The target is the spermatogenesis-associated protein 20-like TRX domain-containing protein, from bacteria.

Target sequence: MKIPNQLADSRSPYLLQHADNPVDWKTWSEPAFDEARDLDVPIFLSIGYSTCHWCHVMAHESFENEKIAAEMNDRFVNIKVDLEERPDVDRIYMAYVQSLTGSGGWPMSVWLTPDRKPFYGGTYFPLTTVAGG

Starting binder sequence: MSLEERARRLVREYIREGYPPNTIFILMIALLARDVTPRLAQALHRAKKRFAREGSEEALEEVFEVLREQ

Predicted complex (target, then binder):
Amino acid sequence: MKIPNQLADSRSPYLLQHADNPVDWKTWSEPAFDEARDLDVPIFLSIGYSTCHWCHVMAHESFENEKIAAEMNDRFVNIKVDLEERPDVDRIYMAYVQSLTGSGGWPMSVWLTPDRKPFYGGTYFPLTTVAGG
Amino acid sequence: MSLEERARRLVREYIREGYPPNTIFILMIALLARDVTPRLAQALHRAKKRFAREGSEEALEEVFEVLREQ
């Protein structure tokens, strides 16, 4: 039996595509931040959009896997953001990722303290893509 | 057990269990969350591409070295 996560209540086509992920995705919301504070765990923030190819690949690789999701649910409050719904959130964390790495792209992963302060971030590197020099 | 030793152990275990390198990286950073300095974040950034490609503990040696020094 598959219990959908919080994204099932969204109107975002991107978020709805991931409502059946075993990762317990929350939306960008005060209850999610409160949960991270109460549990004293970091937030794993994933930002993408509905036609993003690599967002889909990353989900199939990791977020749709039951065993991986159990590890992620144990260690994080997991938040997924559609950049088309929340370009303000995307802009803030894209600026951070660009300052850290010199580049940006989607899917964008950002690790946050419960108070939404970023301490690491970057983009996805596909398993099947050769990292050319 | 030091944080560096804990991180190595976690990475070895996930590699042995066949987790994708990107997933291992995500989970390792949860362990490191309270200790990520700008220096460690840069080491993570430099290691990420090689680790995603190789999935080897050796690809993370700079990260482990920074952890030892902190």
């Amino acid at each position: 039996m598959k219990i959908p996560n919080q994204l099932a209540d969204s109107r975002s086509p991107y978020l709805l595509q991931h409502a059946d992920n075993p990762v317990d995705w929350k939306t960008w919301s005060e209850p999610a931040f409160d949960e991270a504070r109460d549990l004293d765990v970091p937030i794993f923030l994933s930002i993408g959009y509905s036609t993003c190819h690599w967002c889909h690949v990353m989900a199939h690789e990791s977020f749709e896997n039951e065993k991986i999701a159990a590890e992620m649910n144990d260690r994080f409050v997991n938040i997924k953001v559609d950049l088309e719904e929340r370009p303000d959130v995307d802009r803030i964390y894209m600026a951070y990722v660009q300052s850290l790495t010199g580049s940006g792209g989607w899917p964008m992963s950002v690790w946050l303290t419960p108070d939404r302060k970023p301490f690491y971030g970057g983009t996805y590197f596909p398993l099947t893509t050769v990292a050319g020099g | 057990m030091s944080l560096e030793e804990r991180a190595r152990r976690l990475v070895r275990e996930y590699i042995r269990e066949g987790y994708p390198p990107n997933t291992i990286f995500i989970l390792m950073i949860a362990l490191l969350a309270r200790d990520v300095t700008p220096r460690l974040a840069q080491a993570l950034h430099r290691a990420k591409k090689r680790f995603a490609r190789e999935g080897s503990e050796e690809a993370l040696e700079e990260v482990f070295e920074v952890l030892r020094e902190q």

Every structure and outcome here is computed by a predictive model, and none is measured in an assay.

The first trial swaps the binder's Asn22 to Leu, Phe25 to Ile, Ala33 to Leu and Lys48 to Ile. On the target, Asn22 and Lys48 hydrogen-bond to the backbone of Phe125 and Thr123 respectively, Phe25 rests on Tyr120, and Ala33 meets Pro42 and Phe119. The variant's predicted binding falls far short of the starting design's. The binder shifts, Ile25 loses steady contact, and the other new residues make only packing contacts. Greasy side chains cannot replace the backbone hydrogen bonds, which may explain part of the loss.

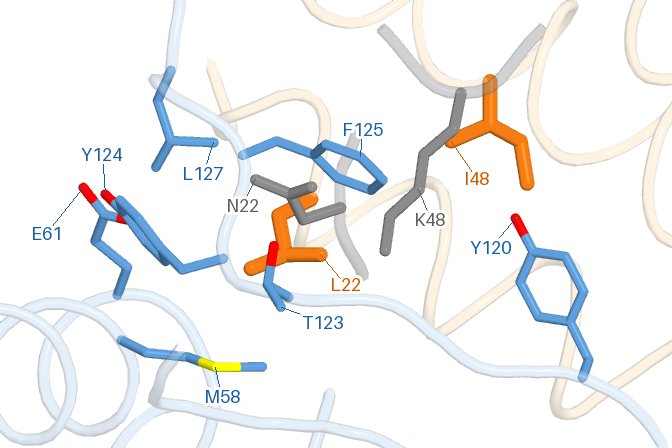
Asn22 to Leu and Lys48 to Ile near the target's Tyr120, Thr123, Tyr124 and Phe125, with old side chains gray, new ones orange and target residues blue. Throughout, dashed lines are the polar contacts of just the one model drawn; only those that persist from model to model count as bonds in the text.

The next trial swaps His45 to Ala and Ala52 to Ser, both in the binder's third helix. His45 leans on the target's Thr101, while Ala52 grazes Phe125 and Leu127. Introducing the pair increases predicted affinity, and this variant becomes the parent, the design on which further swaps are made. Ala45 settles against the target's Leu100, and Ser52 only brushes Ala131. A small side chain at 45 may let the helix seat more comfortably, though neither swap is tested alone.

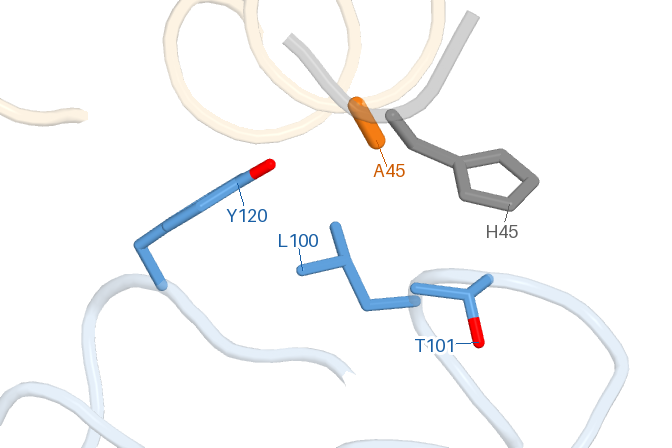
His45 to Ala beside the target's Leu100, Thr101 and Tyr120.

Ala41 to Glu comes with Arg53 to Ile. Ala41 lies in faint contact with the target's Tyr96, Leu100, Phe119 and Tyr120, and Arg53 shares a main-chain hydrogen bond with Gly132. According to the model, these swaps likely diminish binding greatly. Glu41 gains a hydrogen bond to Tyr96, but Ile53 loses its hold. Placing a carboxylate among largely nonpolar groups may cost more than the new bond returns.

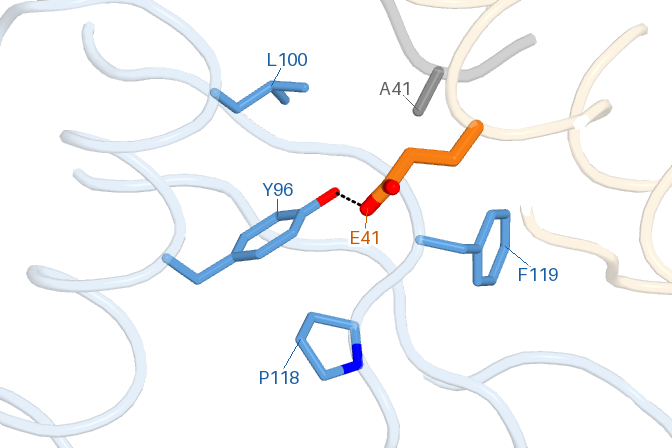
Ala41 to Glu among the target's Tyr96, Leu100 and Phe119.

Here Tyr14 to Leu and Phe25 to Gln are examined. Tyr14 hydrogen-bonds to the target's Arg75, and Phe25 lies against Tyr120. Predicted binding is essentially unaffected, and the parent is kept. Neither new residue holds a steady contact, and the binder repositions. Both aromatic rings therefore seem dispensable, at least in this setting.

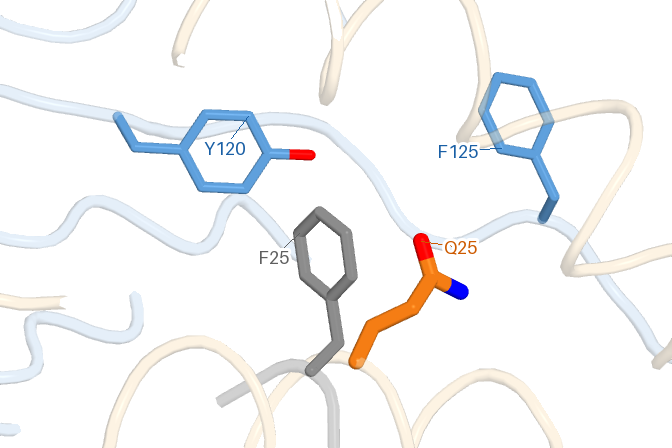
Phe25 to Gln near the target's Tyr120 and Phe125.

Another trial combines Ile26 to Thr, Ala30 to Ser, Leu44 to Tyr and Arg53 to Asn. Ile26 nestles among the target's Phe76, Trp111, Phe125 and Leu127, Ala30 meets Arg75 and Phe76, Leu44 touches Tyr120, and Arg53 bonds to Gly132. The modelled interface binds far worse than the parent's. Most contacts survive, and Ser30 even adds a hydrogen bond to Arg75. Hydroxyl groups at 26 and 30 may be poorly suited to the aromatic surface beneath them.

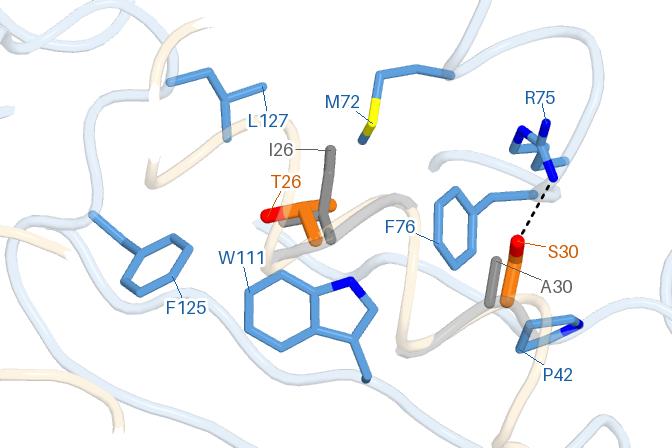
Ile26 to Thr and Ala30 to Ser by the target's Met72, Arg75, Phe76 and Trp111.

Next come Tyr14 to Trp, Pro20 to Ile, Ile26 to Tyr and Ala45 to Trp. In the parent, Tyr14 bonds to the target's Arg75, Pro20 touches Leu127 and Thr128, Ile26 sits against Phe76 and Trp111, and Ala45 meets Leu100. This variant is expected to bind much more weakly. The model cannot place it reliably, so its contacts are unknown. Every swap adds bulk, making crowding a plausible cause.

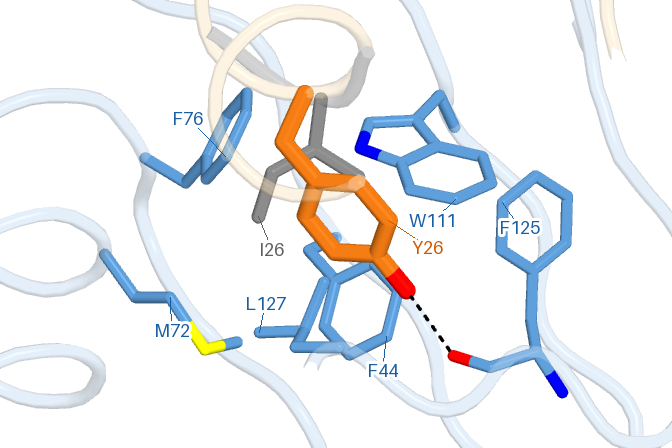
Ile26 to Tyr amid the target's Phe44, Met72, Phe76 and Trp111.

The following trial swaps Pro21 to Ser, Gln42 to Met, Leu44 to Ala and Arg53 to Leu. Their target partners are Val130 and Ala131 for Pro21, Leu100 for Gln42, Tyr120 for Leu44, and Gly132 for Arg53. In prediction, the variant underperforms the parent. Met42 and Ala44 keep their partners, but the binder moves, leaving Ser21 and Leu53 only glancing contacts. A looser grip on the target's terminal stretch may be responsible.

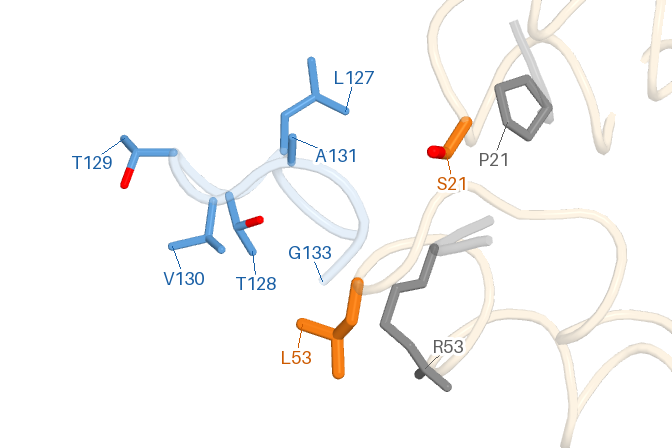
Arg53 to Leu and Pro21 to Ser along the target's Leu127, Thr128, Val130 and Ala131.

Leu27 to Phe is paired with Gln42 to Asn. Leu27 rests on the target's Arg75, and Gln42 on Leu100. Introducing these swaps decreases computed affinity. Phe27 reaches Glu71 as well as Arg75, while the shorter Asn42 scarcely reaches Leu100. The binder's Tyr19 also stops packing against Glu71, so the new ring may displace a contact instead of adding one.

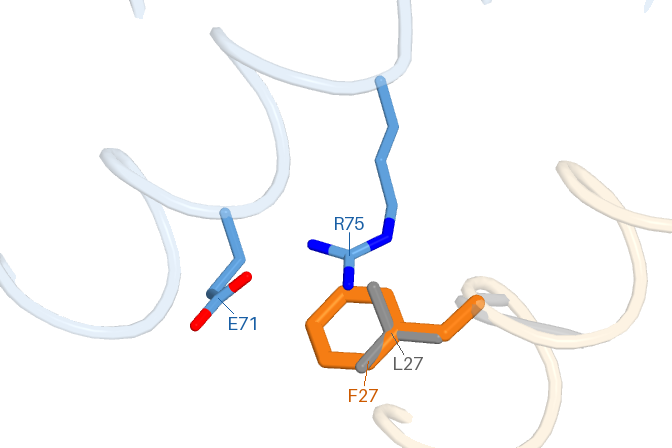
Leu27 to Phe against the target's Glu71 and Arg75.

Tyr19 to His is tried with Asn22 to Tyr. Tyr19 lies on the target's Lys67 and hydrogen-bonds to Glu71, while Asn22 bonds to the backbone of Pro126. The model suggests that the pair likely weakens binding. The binder shifts, with His19 on Ile68 and Tyr22 touching Met58, Tyr124 and Phe125 and bonding to Ser109. These new contacts apparently fail to compensate for the lost hydrogen bonds.

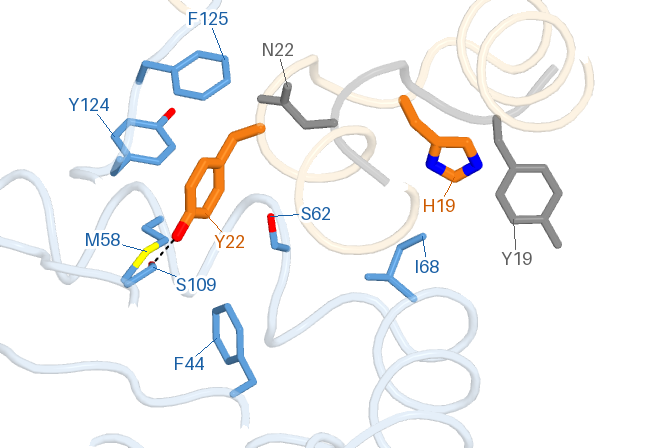
Asn22 to Tyr and Tyr19 to His near the target's Met58, Ile68, Ser109 and Tyr124.

Arg34 to Leu and Ala45 to Lys are examined together. Arg34 forms a salt bridge with the target's Asp40 and bonds to its backbone, while Ala45 touches Leu100. Predicted binding is sharply diminished. Lys45 gains a hydrogen bond to the backbone of Leu100, but Leu34 hardly reaches Asp40. Losing the charge pair is a likely cause, although a long side chain at 45 could contribute.

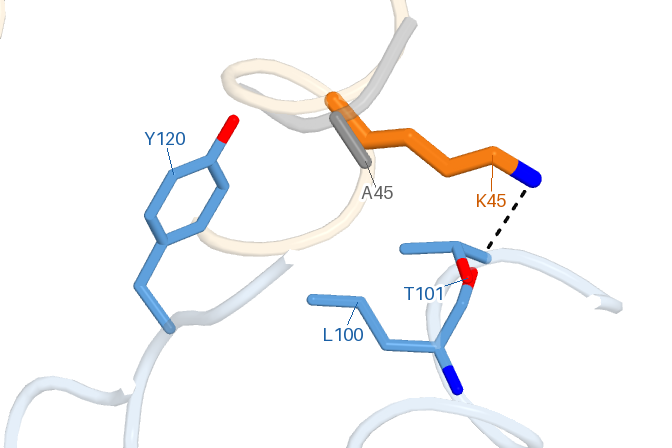
Ala45 to Lys beside the target's Leu100 and Thr101.

A further trial swaps Ala30 to Val and Ala41 to Ser. Ala30 lies against the target's Arg75 and Phe76, and Ala41 lightly touches the patch around Leu100 and Phe119. The interface is predicted to bind far worse. No dependable bound structure emerges to explain why. Valine's branch may not fit at 30, or serine's hydroxyl may not suit the nonpolar surroundings of 41.

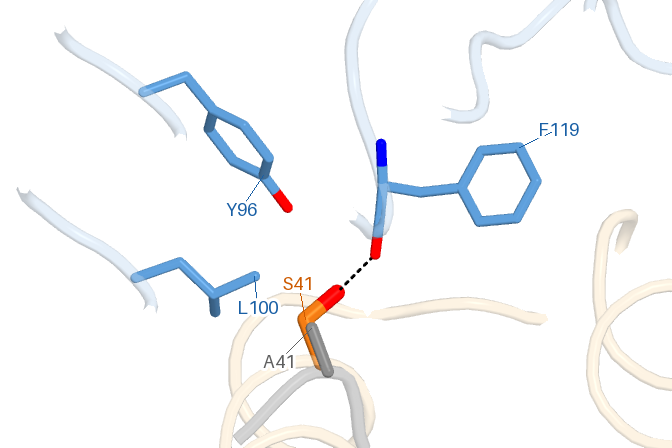
Ala41 to Ser near the target's Tyr96, Leu100 and Phe119.

Leu27 to Gly accompanies Ala41 to Thr. Leu27 contacts the target's Arg75, and Ala41 skims Leu100, Phe119 and Tyr120. The variant is expected to bind much less well than the parent. In a shifted complex, Thr41 packs against Leu100 and Tyr120 and bonds to the backbone of Phe119, while Gly27 has no lasting contact. Glycine removes a packing surface and tends to destabilize helices, which may outweigh those gains.

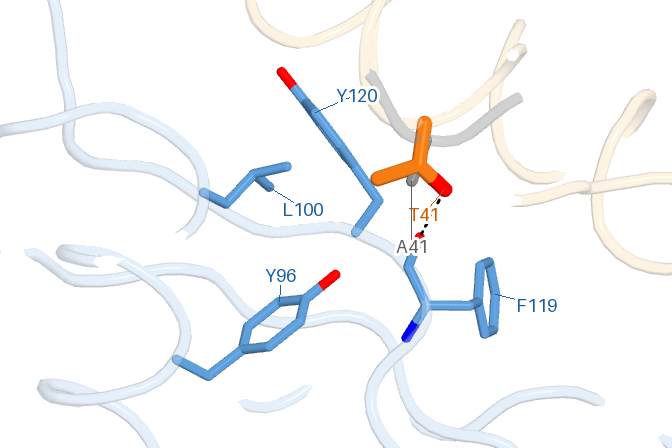
Ala41 to Thr among the target's Leu100, Phe119 and Tyr120.

The next set is Tyr14 to His, Ile26 to Tyr, Ala41 to Tyr and Gln42 to Leu. Tyr14 bonds to the target's Arg75, Ile26 contacts Phe76 and Trp111, and Ala41 and Gln42 lie by Leu100. Modelled binding trails the parent's by a wide margin. The binder finds no convincing placement. Tyrosine may be too large at 26, at 41 or at both.

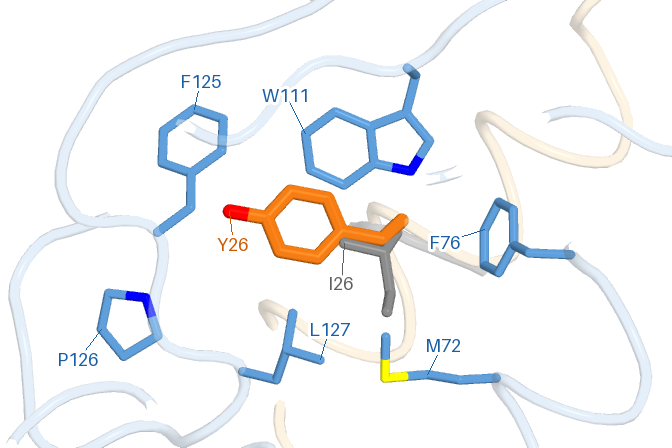
Ile26 to Tyr by the target's Phe76, Trp111, Phe125 and Leu127.

Another trial joins Tyr19 to Ile, Asn22 to Thr, Ala45 to Leu and Glu54 to Arg. Tyr19 bonds to the target's Glu71 and Asn22 to the backbone of Pro126, while Ala45 meets Leu100 and Glu54 grazes Ala131. Together the swaps greatly reduce predicted affinity. Thr22 bonds instead to the backbone of Leu127 and Thr128, Leu45 adds Thr101, and Ile19 and Arg54 hold nothing steadily. Losing the tyrosine's contacts may matter, but the cause cannot be singled out.

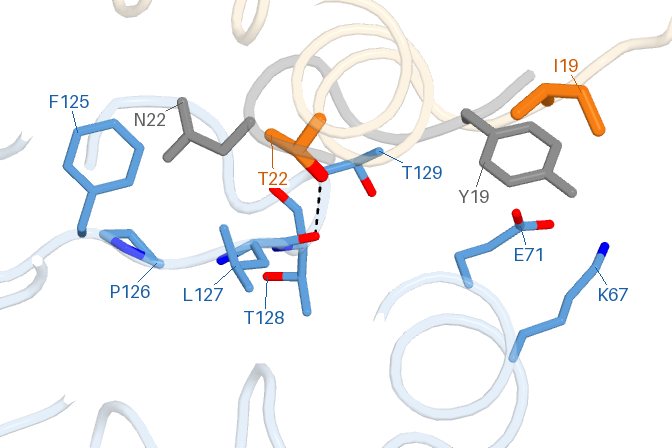
Asn22 to Thr and Tyr19 to Ile near the target's Lys67, Glu71, Pro126 and Leu127.

Ile29 to Val is combined with Ala30 to Ser in the binder's second helix. Ile29 covers the target's Trp111, Phe119 and Tyr120, and Ala30 touches Arg75 and Phe76. By the model's account, binding likely suffers a large loss. The binder moves, and Ser30 keeps its neighbours, but Val29 no longer reaches Phe119. Shortening this side chain may leave the aromatic patch underfilled, and serine at 30 remains suspect too.

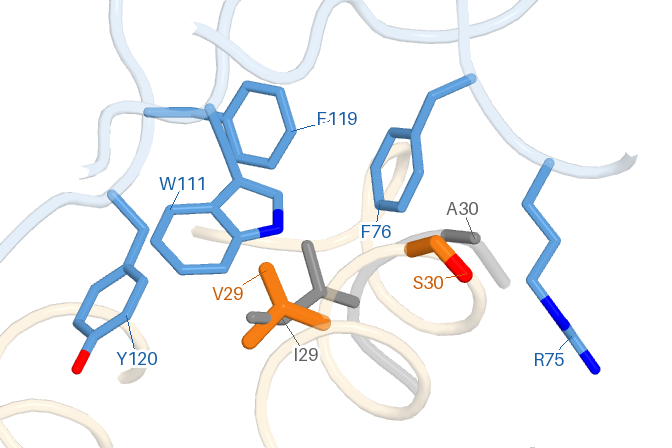
Ile29 to Val and Ala30 to Ser against the target's Arg75, Phe76, Trp111, Phe119 and Tyr120.

Now Pro20 to Gly, Thr23 to Ser, Ile29 to Met and Lys49 to Glu are examined. Pro20 touches the target's Leu127 and Thr128, Thr23 bonds to the backbone of Leu127, Ile29 covers the aromatic patch, and Lys49 has no steady partner. Predicted binding is enhanced, and this variant becomes the parent. The binder shifts, Gly20 lets go, Ser23 bonds to Ser62 and touches Ile68, and Glu49 lies against Phe125. Met29 retains Trp111, Phe119 and Tyr120. Its long, flexible chain may suit these rings, though the gain belongs to the swaps as a group.

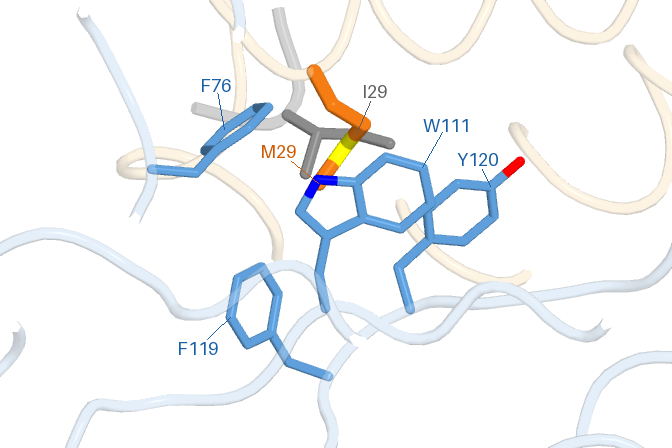
Ile29 to Met against the target's Trp111, Phe119 and Tyr120.

On this parent, a trial swaps Ile26 to Trp, Met29 to Lys, Ala30 to Glu and Gln42 to Tyr. Ile26 now meets the target's Phe44, Met72 and Trp111, Met29 covers the aromatic patch, Ala30 sits on Arg75, and Gln42 brushes Leu100. The interface is predicted to bind far worse. No trustworthy complex is obtained. Added bulk and charge on a largely hydrophobic helix face probably disrupt the fit.

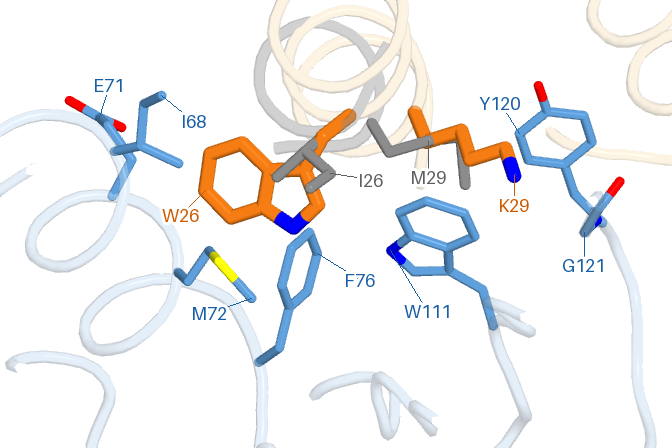
Ile26 to Trp and Met29 to Lys, laid onto the parent's pose, near the target's Met72, Phe76, Trp111 and Tyr120.

The best design carries His45 to Ala and Ala52 to Ser, together with Pro20 to Gly, Thr23 to Ser, Ile29 to Met and Lys49 to Glu. It is predicted to bind far better than the starting design, with a confidently modelled interface.

Final binder sequence: MSLEERARRLVREYIREGYGPNSIFILMMALLARDVTPRLAQALARAKERFSREGSEEALEEVFEVLREQ

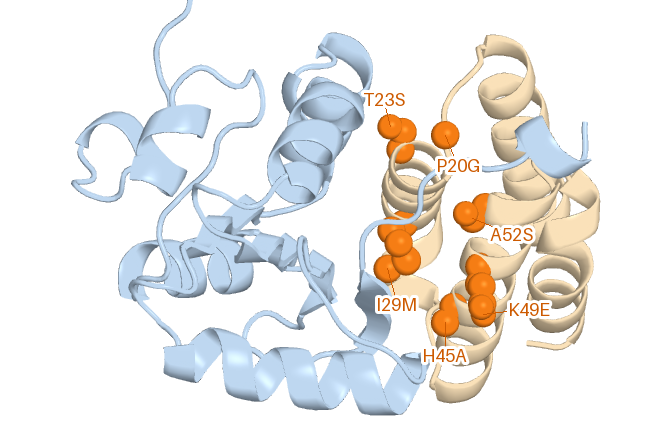
The whole final complex, with the target pale blue, the binder pale orange and side chains that differ from the start as orange spheres.

Although no swap is tested alone, the predictions favor a binder whose second helix presents moderately sized hydrophobic residues: Ile26 against the target's Phe44, Met72 and Trp111, Leu27 against Ile68 and Glu71, and Met29 across Trp111, Phe119 and Tyr120. They favor alanine at binder positions 30, 41 and 45, facing the target's Arg75, Tyr120 and Leu100 respectively.

Around this core, the favored design pairs its Arg34 with the target's Asp40 and its Glu17 with Lys67, rests Tyr19 on Ile68, and bonds Ser23 to Ser62. Its Asn22, Lys48 and Ser52 hydrogen-bond to the target's backbone between Thr123 and Thr128. The predictions argue against large rings at 26, shortening or charging 29, polar or larger residues at 30 and 41, and trading the polar anchors for hydrophobic side chains.